The target was a HIT family protein from Alphaproteobacteria.

Target sequence: MFELHPTLEKDSIPVTETDGLLIRLINDARFPWLLIVPKVDGATELHDLTDHEYAAVMAMARSLGKVLKHAFDADKINTAAIGNMVPQLHIHVVARTRGDDAWPGPVWGAGTMVPMSDDEAARRIGLVRSALG

Starting binder: GPSPEAAREIEAFLRRFRRRRRELRKAAGKKGPKAAEIVDRIGARIEKRRLEKLARAPPEERRKLIALFSKAL

Structure prediction before any mutation:
């Protein structure tokens, strides 16, 4: 049975669930930062996914990248699967701007998360949900 | 330039959006000046993008965009 890893549950906020994927917002004000978590029990790598599951993940990553770039006027989108600390497969999609807190470096391991107010989290969730339609 | 009606619609939306931005910055400030600065910087980028879309949109699309953006103030 699929269960979301406790660290992902703690560090992120639900946005929506669609196409067998959980979409979540990382609770870090510094970056508009989404996770795609395929609801696939035991998956740790992209190669653990079936062709259908893989296609769903990649289509969502593409869509969320477009959403974030346009909604947040980003200079770049960073898309990655890391997993060294949390092995459960999750794909990061992050809006980056010149002058953000980690630019030009990656966000993984950079500085300290800055938790959002409830109102700011709701704004970001609303922007994403509105665009996914 | 846009029609006087279009200009009024965009300005009315911007006043509501900017009021909301100030509220969000104030709420973030309770978590510290760093959080307030970040939230305001992100809000400014969202505003810029929304203005660009509204300025380019024909009237029917502009009204739909304003309705859509208003759901996520």

All structures and binding changes here came from computational modelling, not measurement.

Trial 1 was R45E, on the binder's second helix. R45 formed salt bridges with target D73 and D75, hydrogen-bonded to the D73 backbone and rested against T97. The prediction was that R45E would make the binder far less potent than the incumbent, the best design so far. No reliable bound pose emerged, probably because an acid now faced two aspartates.

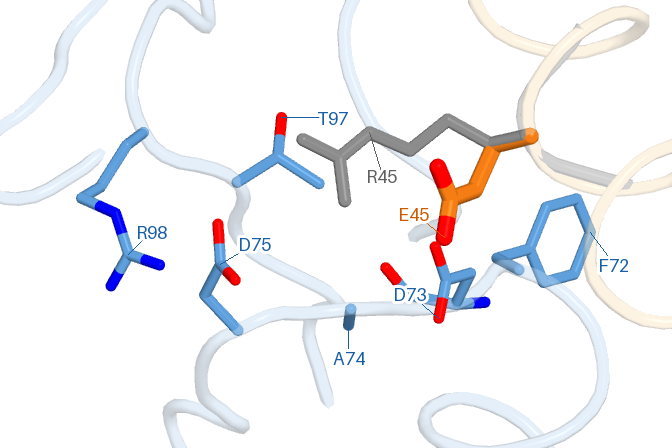
R45E laid onto the earlier pose near target D73, D75 and T97, with the old side chain gray, the new one orange and target residues blue. Dashes in these pictures mark polar contacts in a single prediction; some don't hold up in repeat predictions, and the text doesn't count them.

Trial 2 paired R41N with R49Y on the same helix. R41 had a salt bridge to target D101, while R49 touched target H70 and D73 and hydrogen-bonded to the H70 backbone. Following these mutations, the target was predicted to be bound about as well as by the incumbent, which stayed. N41 made no consistent contact, and Y49 lay against target H70 and A71. Binder I38 lost target V114, and R45 lost its bridge to D75. The new ring packing may have offset the losses.

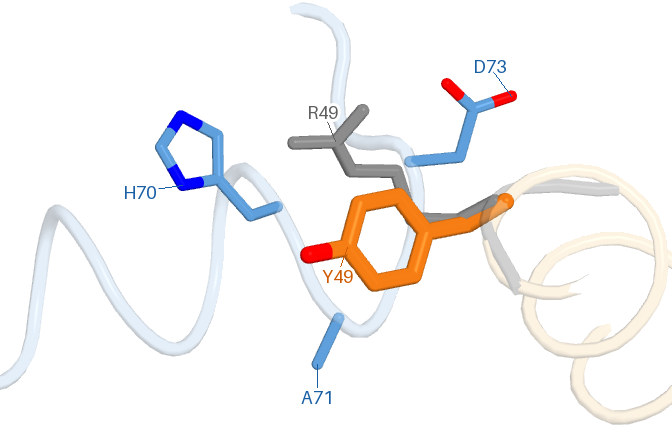
R49Y with target H70, A71 and D73.

Trial 3 was L24I in the first helix, where leucine leaned on target D119 and R123. Predicted binding held, and the incumbent was retained. Isoleucine kept both contacts and added target E120, while binder L68 reached target S130. Either aliphatic shape apparently suited the stems of these charged side chains.

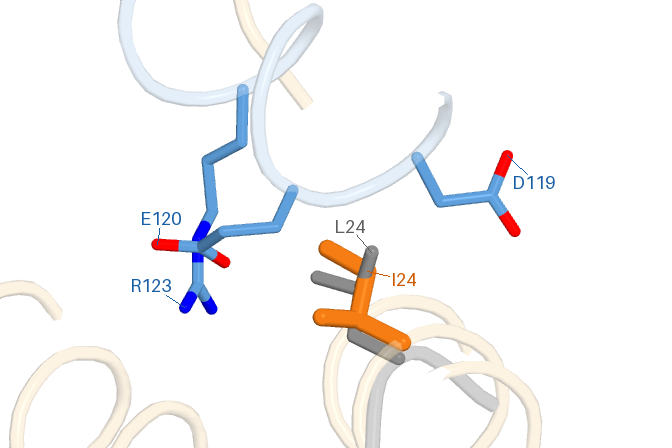
L24I with target D119, E120 and R123.

Trial 4 combined L24F, R49H and A72G. L24 sat on target D119 and R123, R49 on H70 and D73, and A72, in the binder's third helix, on target G126 and L127. The modelled complex was far less stable than the incumbent's and had no dependable pose. Ring bulk, lost charge or a helix loosened by glycine could each have contributed.

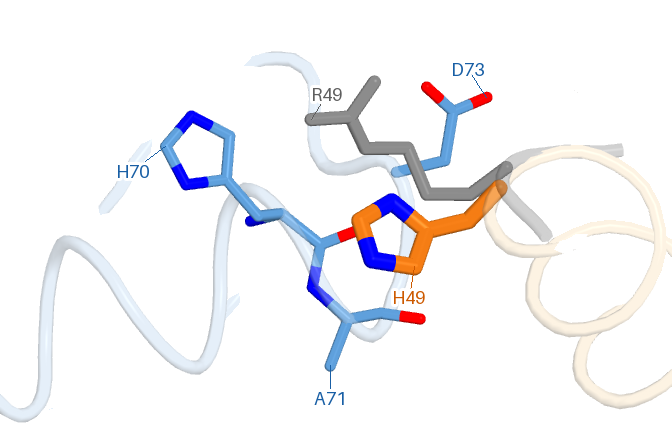
R49H laid onto the earlier pose beside target H70, A71 and D73.

Trial 5 was A35F, at a second-helix alanine that only grazed target V114. The model suggested this would leave the binder far less potent than the incumbent, and could not place it reliably. There was probably too little room for a ring against that target loop.

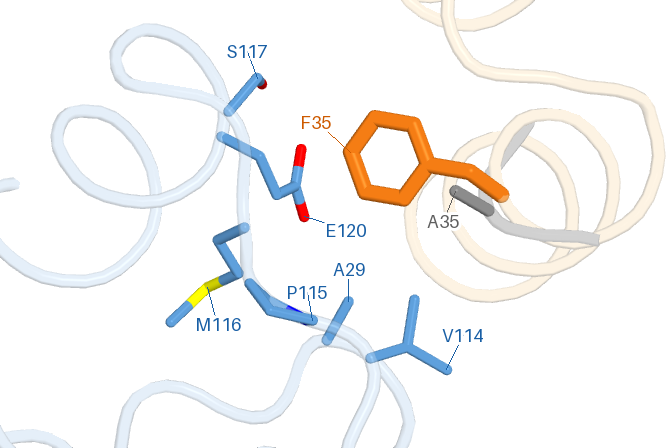
A35F with target A29, V114, P115, M116, S117 and E120.

Trial 6 brought together A27H, R41L and I46Y. A27 brushed target S117 and D119, R41 paired with D101, and I46 packed against F72 and R123. The target was expected to be bound far worse than by the incumbent, with no trustworthy pose. Since trial 2 had tolerated losing the R41 bridge, crowding by histidine or tyrosine was plausible, though neither was tested alone.

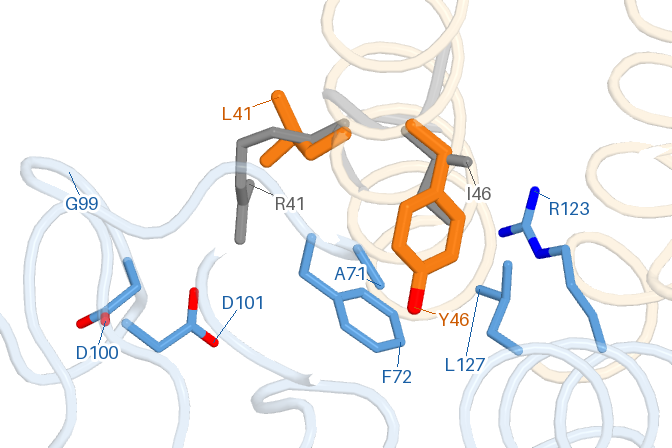
I46Y and R41L laid onto the earlier pose near target F72, D101, R123 and L127.

Trial 7 made L24K, A35M and R41K, at residues that met target D119 and R123, V114, and D101, respectively. Computed binding worsened sharply, and the pose became uncertain. Methionine at 35 fitted the crowding explanation from trial 5, but a lysine near target R123 might also have hurt.

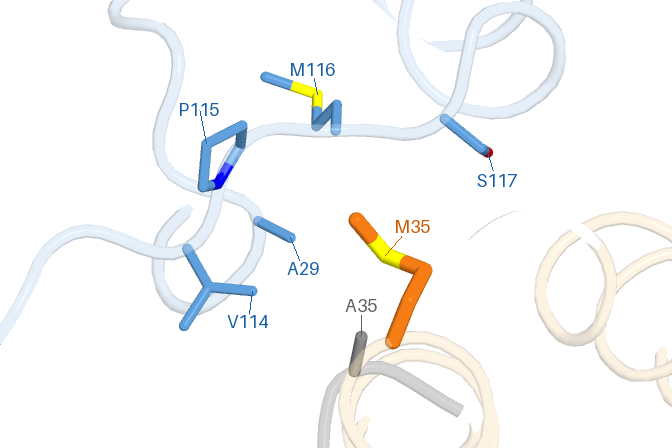
A35M with target A29, V114, P115, M116 and S117.

Trial 8 was R45K, at the arginine engaging target D73, D75 and T97. Following it, the predicted complex was far less stable than the incumbent's and lacked a convincing pose. Positive charge alone seemed insufficient. Arginine's flat guanidinium can donate hydrogen bonds to side chains and backbone together in a geometry that lysine cannot copy.

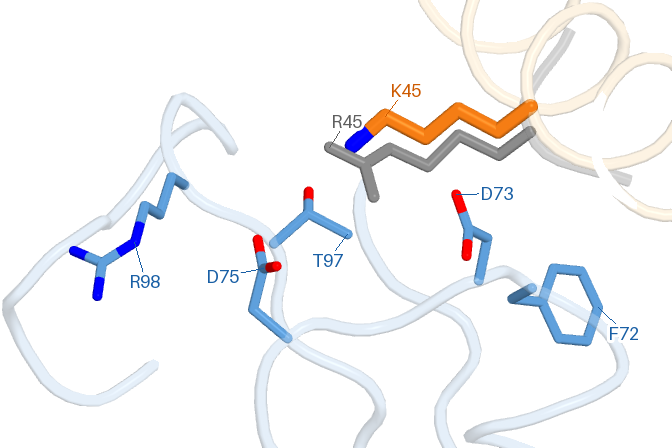
R45K with target F72, D73, D75, T97 and R98.

Trial 9 combined R45Q, R49H and R50I. R45 held the target's D73 and D75, R49 touched H70 and D73, and R50 just reached L127. These mutations were predicted to render the binder less potent than the incumbent, and no clear pose was found. Losing R45 was a likely cause, although two other arginines went with it.

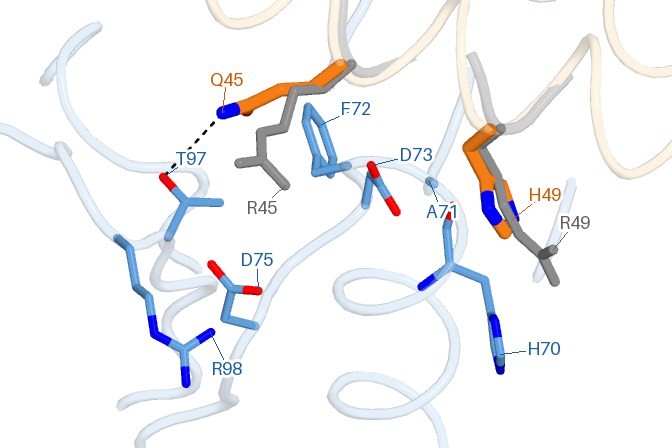
R45Q and R49H near target H70, F72, D73, D75 and T97.

Trial 10 tried R45F at the same site beside target D73, D75 and T97. In the model, the target was bound far worse than by the incumbent, without a settled pose. Phenylalanine is flat like guanidinium, but presumably failed to substitute because it offers neither charge nor hydrogen-bond donors.

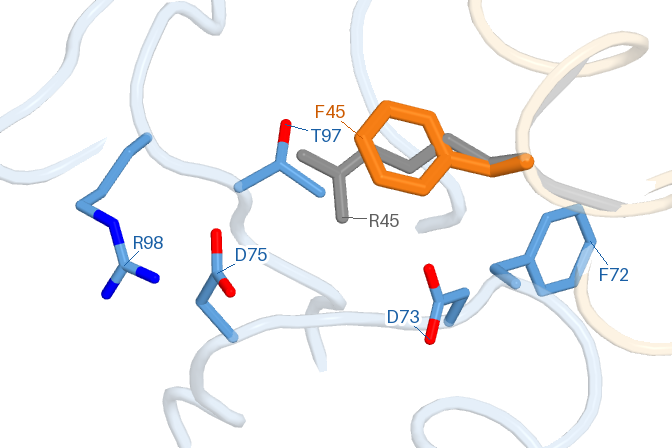
R45F laid onto the earlier pose near target D73, D75 and T97.

Trial 11 was R21W, at a first-helix arginine that hardly met target R123. Predicted binding improved, and this became the incumbent. W21 packed against R123, probably replacing an unfavorable meeting of positive charges with a cation–π interaction. Elsewhere, binder K34 gained target V114 and R49 gained a bridge to D73. Binder V39, K48 and A72 let go of target E120, D73 and G126, respectively.

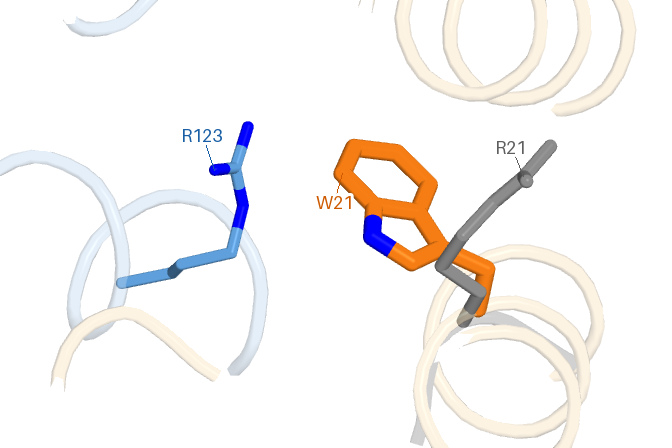
R21W with target R123.

Trial 12 added I42Q and R49N, both in the second helix. I42 rested on target F72, and R49 touched and formed a salt bridge with D73. The computed complex was more stable, so both mutations were carried forward. Q42 hydrogen-bonded to the target's A29 backbone and to R124, while N49 kept only a packing contact with D73. Binder R45 lost its D73 bridge, and I46 came off target F72. The amide at 42 plausibly satisfied polar groups that isoleucine could not, but its effect was not isolated.

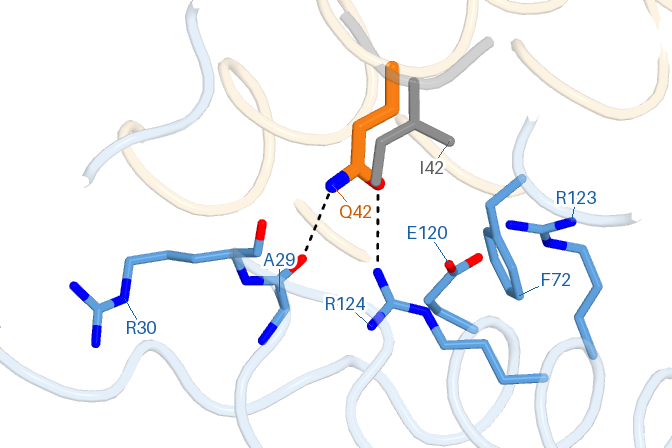
I42Q with target A29, R30, F72, E120, R123 and R124.

Trial 13 tested L24I, R41H and I46V. L24 lay on target D119 and R123, R41 paired with D101, and I46 now only skimmed D73. The set was predicted to make the binder far less potent than the incumbent, and yielded no credible pose. L24I had been neutral earlier, which cast suspicion on the other two, but the contacts did not explain so large a drop.

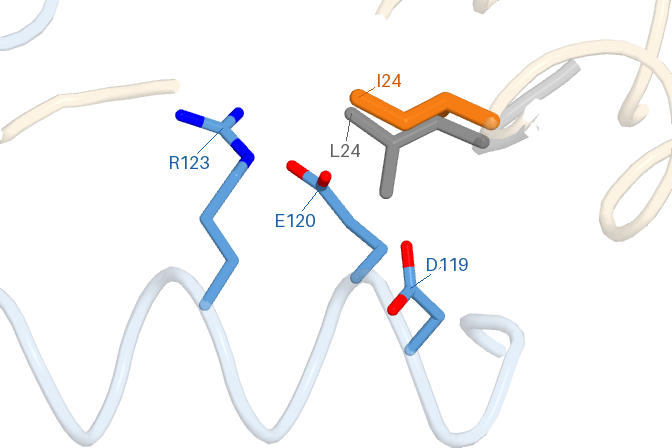
L24I with target D119, E120 and R123.

Trial 14 paired K31I with N49R. K31, in the first helix, lay against target M116 and S117, and N49 against D73. The target was expected to be bound about as well as by the incumbent, so neither mutation was kept. I31 preserved both contacts, suggesting that the lysine's hydrocarbon portion was what mattered there. R49 added a salt bridge to target D75 without a net benefit in this pairing.

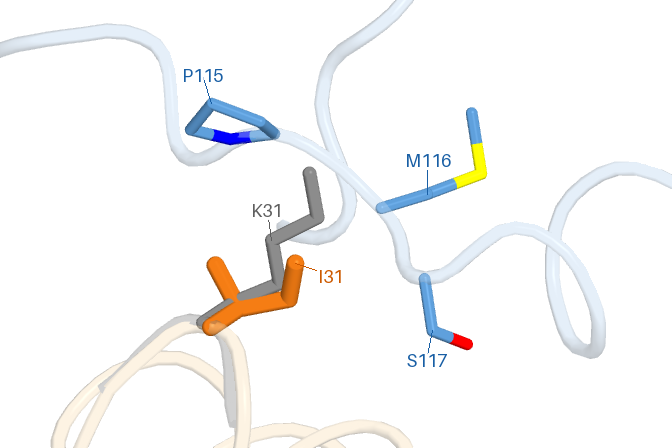
K31I with target P115, M116 and S117.

Trial 15 combined K34A, I46L and N49R on the second helix. K34 bridged to target D101 and touched V114, I46 skimmed D73, and N49 sat against D73. Modelled binding improved, and all three entered the new incumbent. A34 only brushed V114, and L46 lightly met target A71, F72 and D73. R49 bridged both D73 and D75, and the backbone of binder A72 gained a hydrogen bond to target R123. As N49R had brought no gain in trial 14, the other two mutations may have helped the helix settle against the aspartates.

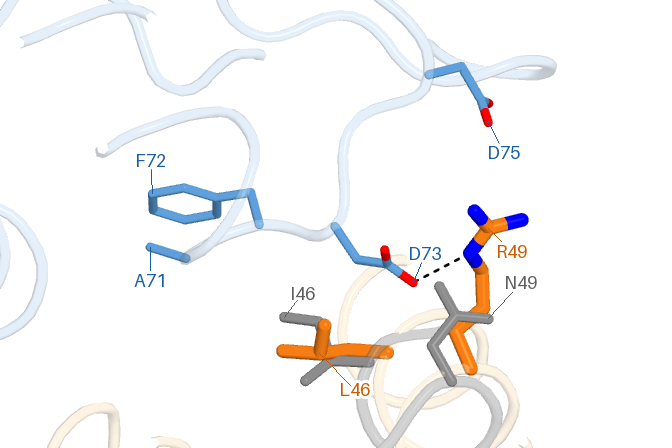
N49R and I46L with target A71, F72, D73 and D75.

Trial 16 was R49Y alone, at the arginine now paired with target D73 and D75. The predicted complex was far less stable, and the incumbent stayed. Y49 still touched D73 but made neither salt bridge, and binder K53 lost its own bridge to D73. Tyrosine had been tolerated alongside R41N in trial 2, when the arginine it replaced made no such bridges, so the cost likely depended on the surrounding interface.

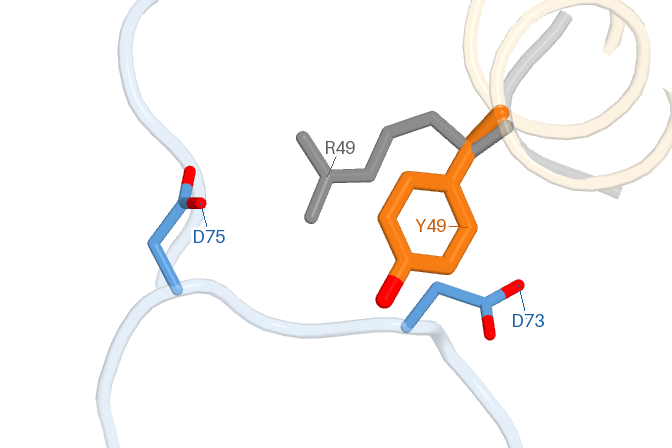
R49Y with target D73 and D75.

The best design overall came from trial 15. It carried R21W, K34A, I42Q and I46L, with R49 restored, and was predicted to bind far better than the start, with a confidently modelled interface.

Final binder: GPSPEAAREIEAFLRRFRRRWRELRKAAGKKGPAAAEIVDRQGARLEKRRLEKLARAPPEERRKLIALFSKAL

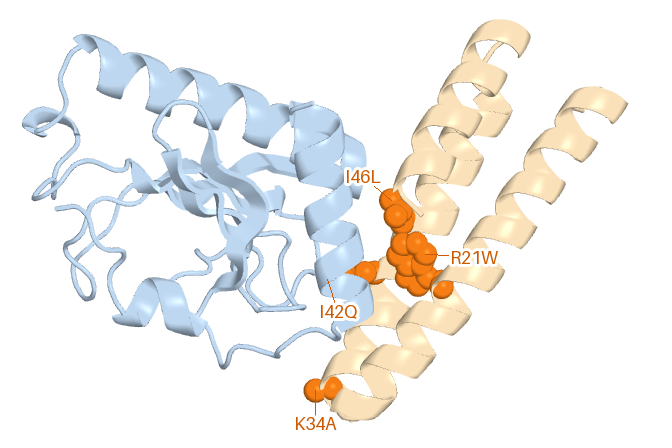
The whole final complex, with the target pale blue, the binder pale orange and side chains that differ from the start as orange spheres.

For this target, the predictions favored a basic second helix facing the D73/D75 patch. Binder position 45 needed arginine, which ended up bridging target D75 and hydrogen-bonding to the F72 and D73 backbone. Arginine at 49 mattered once it engaged both aspartates. Beside them, binder K53 paired with target D73 and R50 bonded to the A71 backbone.

The first helix was best served by tryptophan at 21 against target R123, with leucine or isoleucine at 24 and R20 paired with target D119. Glutamine at 42, reaching target R124 and the A29 and R30 backbone, belonged to an improving combination, as did alanine at 34 and leucine at 46. Binder I38 supplied packing against target A29, R30 and V114, and either lysine or isoleucine at 31 covered M116 and S117. The bridges to target D101 looked individually expendable, although R41 remained.

The predictions argued against replacing R45, even with lysine, against bulk at 35, and against tyrosine at 49 once the arginine there held both aspartates.